Mutating a nanobody against a bacterial acyl-CoA thioesterase

The starting design was a 115-residue nanobody, modelled with all three CDR loops against a bacterial acyl-CoA thioesterase of the YbgC/FadM family. All structures and outcomes described here came from computation, and none was measured in an experiment.

Target sequence: MYSQTHLHSVQIYYEDTDHSGSVYYANYLRYFERAREHMFGVNLLVQLQKEKGIGFVVYKLDVTYKAAAHYGDTLEIQTTPKRESDYRLVISQNVVRPSDDTLVVLGSVQLAAVNADGVLVSLPV

Starting nanobody: QVQLVESGGGLVQAGGSLRLSCAASGFTVDNARIAWYRQAPGKEREWVAAIRLSDGETKYADSVKGRFTISRDNAKNTVYLQMNSLKPEDTAVYYCYVLLDNEYWGQGTQVTVSA

Folding the sequences together gives this model.
């Protein structure tokens, strides 16, 4: 029995950093978002919106910042979904710097599905 | 529950060898990497070597390349660190580590290399 972990690579540019020279903390949430979209597939997400008006929303986010990342770093976003119930998808999202095997961010994201009226619906996936 | 238990540490003369074991339990193997870290007195914890359980891919710190070999036995859920040509500067507490939904560390095993 294997859990499926999806890998997504992110290159850090000047625009990702703040005045301190480190990646601005909130940008990791954007990297998490892109990694999840890569995992689901953009075509599936478009189809869900178009056909059913269904989208995913972040219900809860738990993030621990373990180390800094800097301009020029390449980061790996590791995304592992766990279906918790018919209504809640819990996703482990970690950020690692492969060059020196450093854990940069430890994360947990809970997603829910909503329809066009913003009402909670069962997970389509 | 995730558990990592190290064994095989001890006292050895310079030039000698030791084999460390890390018995792992409580998780399903996928792209997980199990790593060895070490910490000498007064120093920060230092990464030593790692192995990906799914395919056996290994990486080593420059300070141990050619002397240490990390390997796995997935049937026993055990990772090994074969340490050859040991030097006094290899003296440290050696820790087994895995990153899953959180960081998990073993209790550590002492390796002492006498001159």
């Amino acid at each position: 029995m294997y859990s499926q972990t999806h890998l997504h690579s992110v290159q850090i540019y000047y625009e990702d950093t703040d005045h301190s020279g480190s990646v601005y903390y909130a940008n990791y949430l954007r990297y998490f978002e892109r990694a999840r979209e890569h995992m689901f597939g953009v075509n599936l997400l478009v189809q869900l919106q178009k056909e059913k008006g269904i989208g995913f929303v972040v219900y809860k986010l738990d993030v621990t910042y373990k180390a800094a990342a800097h301009y020029g770093d390449t980061l790996e976003i590791q995304t592992t979904p766990k279906r918790e119930s018919d209504y809640r998808l819990v996703i482990s999202q970690n950020v690692v710097r492969p060059s020196d095997d450093t854990l940069v961010v430890l994360g947990s994201v809970q997603l829910a599905a909503v329809n066009a009226d913003g009402v909670l619906v069962s997970l389509p996936v | 529950q995730v558990q990592l238990v190290e064994s095989g540490g001890g006292l050895v003369q310079a030039g000698g060898s030791l084999r460390l074991s890390c018995a792992a339990s409580g998780f399903t193997v996928d792209n997980a990497r199990i790593a060895w870290y070490r910490q000498a007195p007064g120093k920060e914890r230092e990464w030593v070597a790692a192995i990906r359980l799914s395919d056996g891919e290994t990486k080593y710190a420059d300070s141990v390349k050619g002397r240490f070999t990390i390997s796995r036995d997935n049937a026993k859920n055990t990772v090994y660190l074969q340490m050859n040509s040991l030097k006094p500067e290899d003296t440290a507490v050696y820790y087994c580590y895995v990153l899953l939904d959180n960081e998990y560390w073993g209790q550590g095993t002492q390796v002492t290399v006498s001159a």

Residues are numbered sequentially along each chain, not by an antibody scheme. In the binder's CDR1, D30 hydrogen-bonded to the backbone of target T5, and in CDR2, K59 did the same with target P98. In CDR3, L99 rested against target N94 and L103, the backbone of L100 hydrogen-bonded to N94, and E103 lay against target L103 while forming a salt bridge with target K66. All mutations were in the binder, and each variant was built from and compared with the best design so far, called the parent.

For T28->Q with E103->W, predicted binding to the target was much lower. Binder T28, in CDR1, had only grazed target Y2, but E103 had supplied the salt bridge to target K66. Tryptophan is bulky and uncharged, so losing that pairing was a plausible cause. The variant had no reliable pose from which to read new contacts.

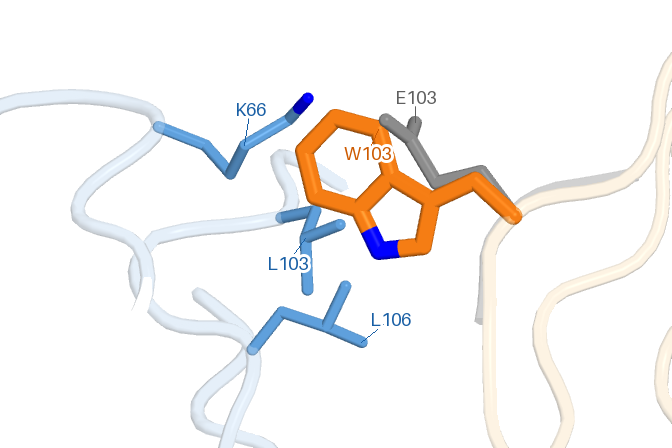
E103->W overlaid on the parent's pose near target K66, L103 and L106, with the old side chain gray, the new one orange and target residues blue. These views use one predicted model apiece and draw its polar contacts as dashes; the text goes by what most predictions agree on, which may be fewer bonds.

With D30->F, the binder's modelled hold on the target loosened. A phenyl ring cannot replace the aspartate's hydrogen bond to the target T5 backbone, which probably helped secure CDR1 in this parent. The variant could not be placed with confidence.

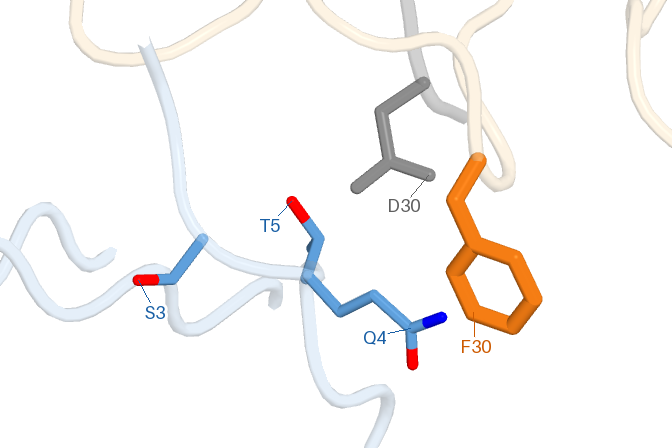
D30->F beside target S3, Q4 and T5.

Binding with N31->E and N102->S was predicted to worsen. Binder N31 in CDR1 had only brushed target T5, and N102 in CDR3 had brushed target L106. The variant's position was uncertain, and such faint contacts did not explain the decline.

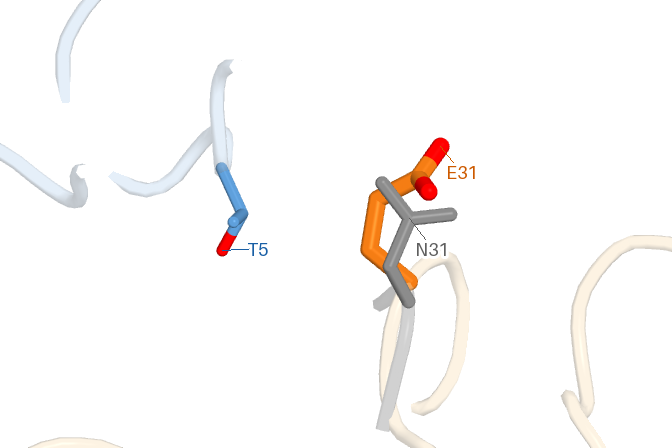
N31->E beside target T5.

For the variant carrying D30->S and Y97->R, binding was expected to be far weaker than the parent's. Serine is shorter than aspartate and may have fallen short of the target T5 backbone. Arginine also put a charge at the base of CDR3, where tyrosine had lightly touched the hydrophobic target L103. No dependable pose emerged to distinguish these possibilities.

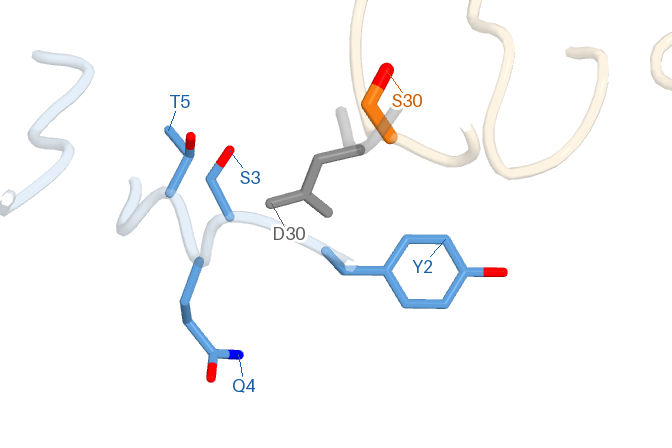
D30->S overlaid on the parent's pose near target Y2, S3, Q4 and T5.

What N31->W and K59->R did to predicted binding was weaken it sharply, leaving no clear pose. Tryptophan added considerable bulk where binder N31 had just reached target T5. Arginine kept the charge of K59, but its broad, flat tip may not have reproduced the hydrogen bond to the target P98 backbone.

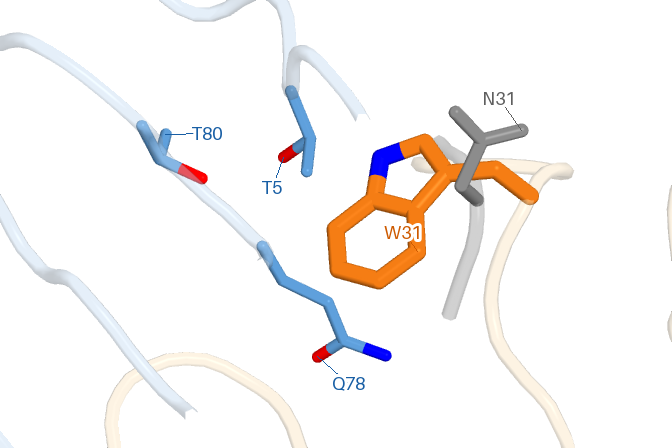
N31->W near target T5, Q78 and T80.

For Y97->E with D101->S, computed binding was much lower. Both CDR3 residues had been marginal, with binder Y97 skimming target L103 and binder D101 skimming target S92 and L106. The variant did not settle convincingly, and the contacts offered little explanation, although losing the aromatic ring might have unsettled the loop's base.

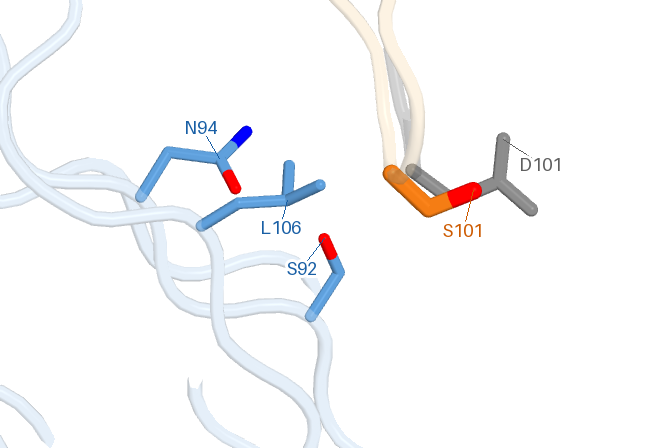
D101->S overlaid on the parent's pose near target S92, N94 and L106.

With L99->S and N102->S, the predicted hold loosened greatly, and no trustworthy pose remained. Binder L99 had covered target N94 and L103, a surface that a small polar serine could hardly fill. That seemed the likelier cause, but N102->S, next to target L106, had appeared in an earlier weakened variant too.

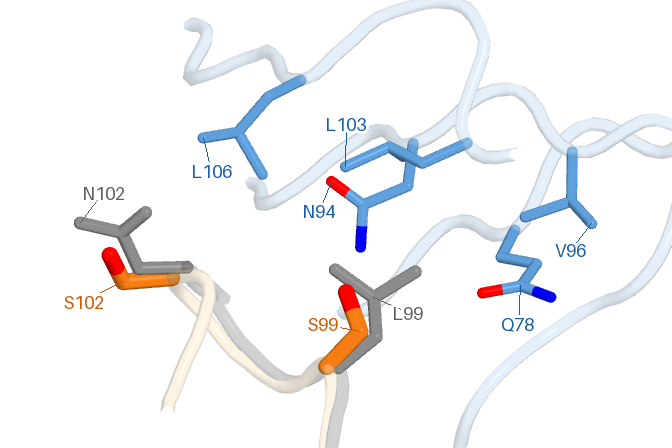
L99->S and N102->S overlaid on the parent's pose near target Q78, N94, V96, L103 and L106.

Binding with A50->N was predicted to improve. In CDR2, the alanine had scarcely reached target D101, whereas asparagine hydrogen-bonded to it. An amide is a natural donor for a carboxylate, and the new bond apparently outweighed the accompanying loss of the one between binder D30 and target T5. This variant became the parent.

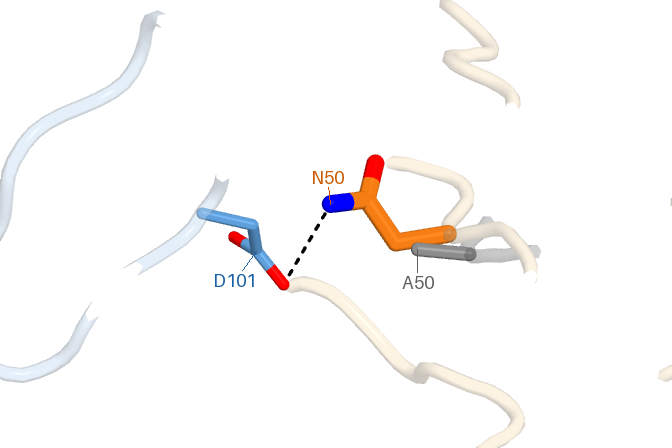
A50->N beside target D101.

For the variant with T28->L and D101->A, expected binding was far weaker than the parent's. Binder T28 had no consistent target contact in this parent, and binder D101 only grazed target S92 and L106. Both mutations replaced polar groups with hydrocarbon, but with no credible pose, the contacts could not account for the drop.

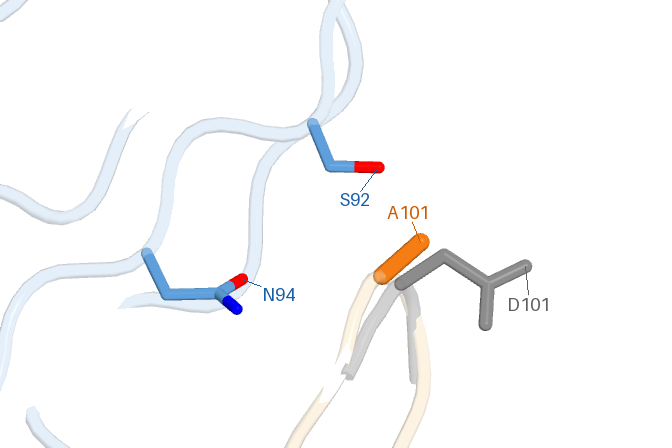
D101->A overlaid on the parent's pose near target S92 and N94.

What K59->W and D101->A did to modelled binding was weaken it. Tryptophan removed the lysine amine that bonded to the target P98 backbone, while alanine trimmed a side chain at the margin of target S92 and L106. The pose was too uncertain to show whether anything compensated.

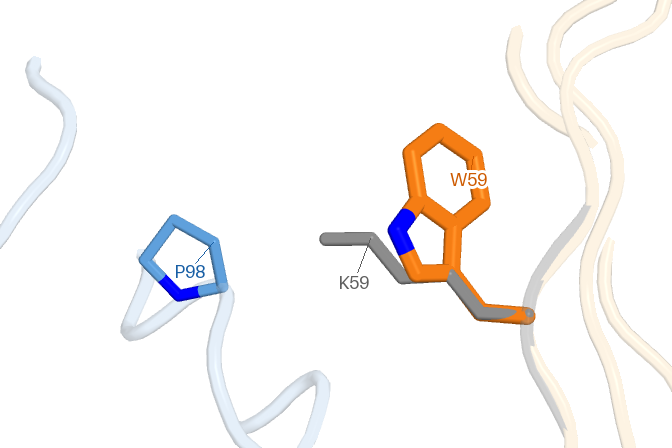
K59->W beside target P98.

For S54->D with K59->W, predicted binding to the target was higher. Binder position 54, in CDR2, made no lasting contact before or after. W59 exchanged the lysine's hydrogen bond for packing against target P98 and S99, and proline rings often make good partners for aromatic faces. The whole binder also shifted. Its R33 gained a salt bridge with target E76 and contact with P98, and its framework Y37 came against target D101. In return, it gave up the hydrogen bond that N31 had been making to the target T5 backbone, the packing of L99 against target L103, and the salt bridge from E103 to target K66. The gain may have come from this reseating as a whole, and both mutations passed into the new parent.

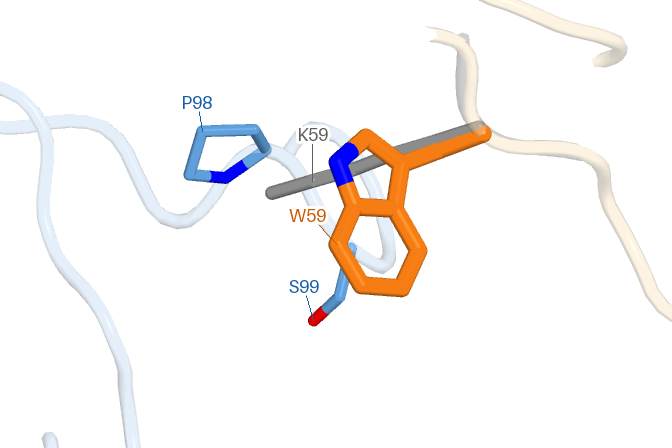
K59->W near target P98 and S99, with the parent overlaid on the variant's pose.

With T28->L and D101->A on this parent, the computed hold loosened greatly. Binder T28 had by now been brushing target Q4, and binder D101 target T80 and S92. The pair again gave no reliable pose, and these light contacts said little about why.

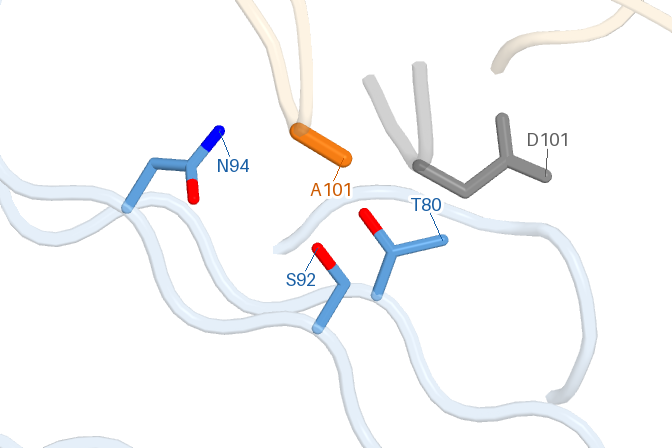
D101->A near target T80, S92 and N94.

Binding with R52->K and Y97->V was predicted to worsen greatly. Binder R52, in CDR2, had lain against target L7 and formed a salt bridge with target E76. Lysine keeps the charge but is shorter and lacks the flat guanidinium group, so it may have served both partners poorly. Valine also removed the ring of Y97, which had just touched target D101, and the variant's placement was doubtful.

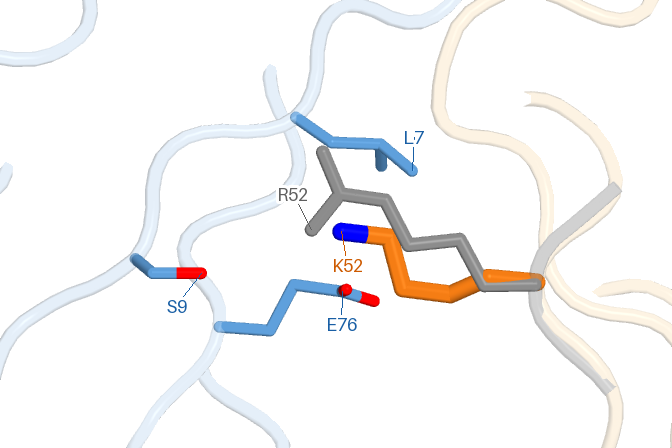
R52->K overlaid on the parent's pose near target L7, S9 and E76.

For the N31->E and L100->Q variant, binding was expected to be far weaker than the parent's, with no convincing pose. Binder N31 had been nestled against target Q4, where a longer, charged side chain may have fitted badly. Binder L100 had bonded to target N94 through its backbone, which glutamine retains, so any harm there was probably indirect, perhaps through the shape of CDR3.

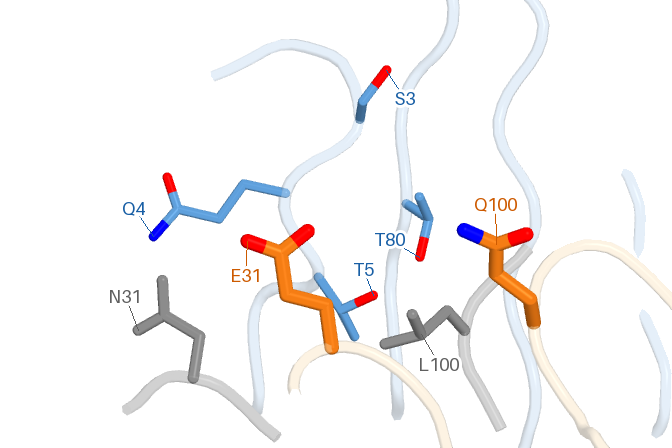
L100->Q and N31->E near target S3, Q4, T5 and T80.

What D30->F and D101->A did to predicted binding was strengthen it, and both were carried forward. Binder position 30 had no persistent contact with either side chain, so phenylalanine no longer cost a hydrogen bond, as it had in the starting design. Binder A101 sat snugly against target T80, where aspartate had only skimmed T80 and S92. A methyl group may suit that threonine better than a carboxylate does. Since D101->A had fared badly with T28->L on the same parent, the accompanying mutation evidently mattered.

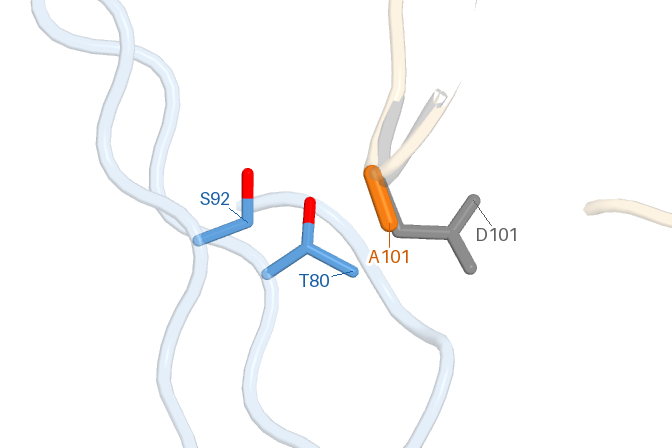
D101->A beside target T80 and S92.

For R33->N with L99->H, modelled binding was much lower. Binder R33, in CDR1, had paired with target E76 and leaned on P98, and asparagine offers neither its charge nor its reach. Histidine put a polar ring where binder L99 had fitted against target N94. Either change could explain why no firm pose was found.

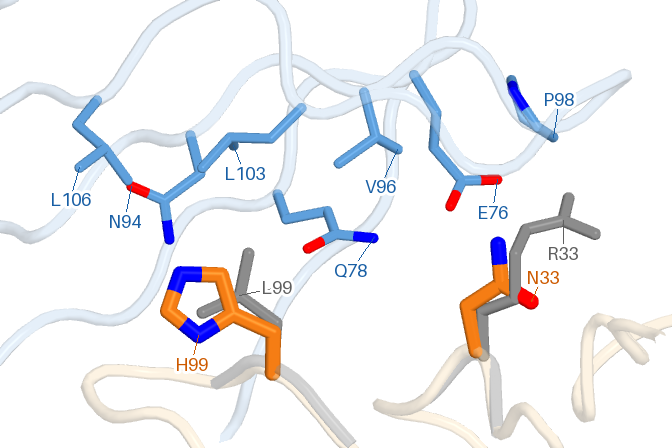
L99->H and R33->N overlaid on the parent's pose near target E76, Q78, N94, V96, P98 and L103.

With W59->K, the binder's predicted hold loosened greatly, and its pose became unreliable. This single reversion isolated the tryptophan's contribution. Lysine had served in the starting arrangement, but the reseated binder seemed to depend on a broad ring against target P98 and S99.

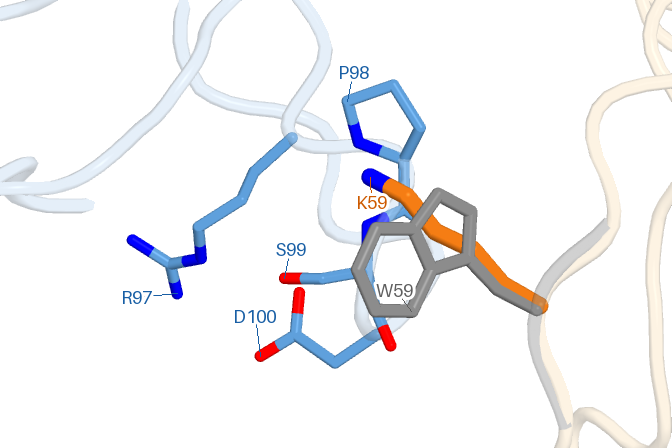
W59->K overlaid on the parent's pose near target R97, P98, S99 and D100.

Binding with A32->S and D55->N was predicted to improve, making this variant the parent. Binder position 32, in CDR1, grazed target L7 both before and after, and position 55, in CDR2, made no regular contact in either form. The contacts therefore did not explain the gain. Removing a negative charge from a loop near target E76 might have helped, but neither mutation was tested alone.

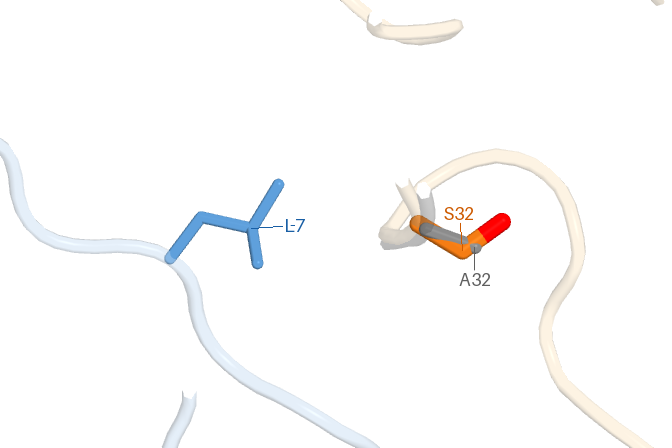
A32->S beside target L7.

For the R52->K and W59->F variant, expected binding was far weaker than the parent's. In this parent, binder R52 had lain against target L7, hydrogen-bonded to S9 and paired with E76, a combination lysine would struggle to match. Phenylalanine kept an aromatic ring at position 59 but offered less surface to target P98 and S99. Both changes were conservative, yet together they left no dependable pose.

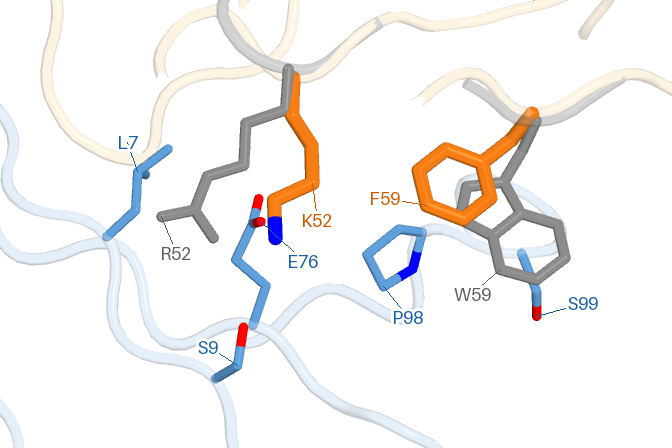
R52->K and W59->F overlaid on the parent's pose near target L7, S9, E76, P98 and S99.

The best design overall carried D30->F, A32->S, A50->N, S54->D, D55->N, K59->W and D101->A. It was predicted to bind far better than the starting design, and its interface was modelled with confidence.

Final nanobody: QVQLVESGGGLVQAGGSLRLSCAASGFTVFNSRIAWYRQAPGKEREWVANIRLDNGETWYADSVKGRFTISRDNAKNTVYLQMNSLKPEDTAVYYCYVLLANEYWGQGTQVTVSA

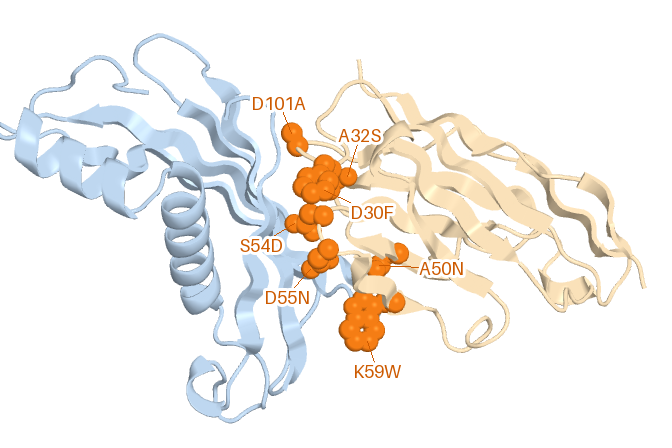
The whole final complex, with the target pale blue, the binder pale orange and the side chains that differ from the start shown as orange spheres.

The predictions favored a binder that enclosed the target's stretch from P98 to D101 with aromatic and hydrogen-bonding side chains. Binder W59 covered target P98 and S99, framework W47 lay along target S99, D100 and D101, and framework Y37 both contacted and hydrogen-bonded to target D101. Binder N50 bonded to that same aspartate and to the P98 backbone. The tryptophan at 59 and the amide at 50 had the clearest support, because single mutations tested them.

On the target's strands, the models favored long, positive side chains around E76. Binder R33 and R52 both formed salt bridges with it, with R33 also reaching target P98 and R52 reaching target L7 and S9. Binder E57 remained close to E76, a possible repulsion that no variant tested. In CDR3, the preferred arrangement had leucine at 99 against target N94, the L100 backbone bonded to N94, and a small alanine at 101 against target T80. At the edge of the site, binder T28 rested against target Q4.

The predictions argued against returning position 59 to lysine in the final pose. Less directly, since these changes came in pairs, they also disfavored shortening either arginine, making L99 or L100 polar, and replacing T28, N31 or Y97. Alanine at 101 and phenylalanine at 30 were favored only together and after the binder had shifted, so each should be judged in the pose and sequence that surround it.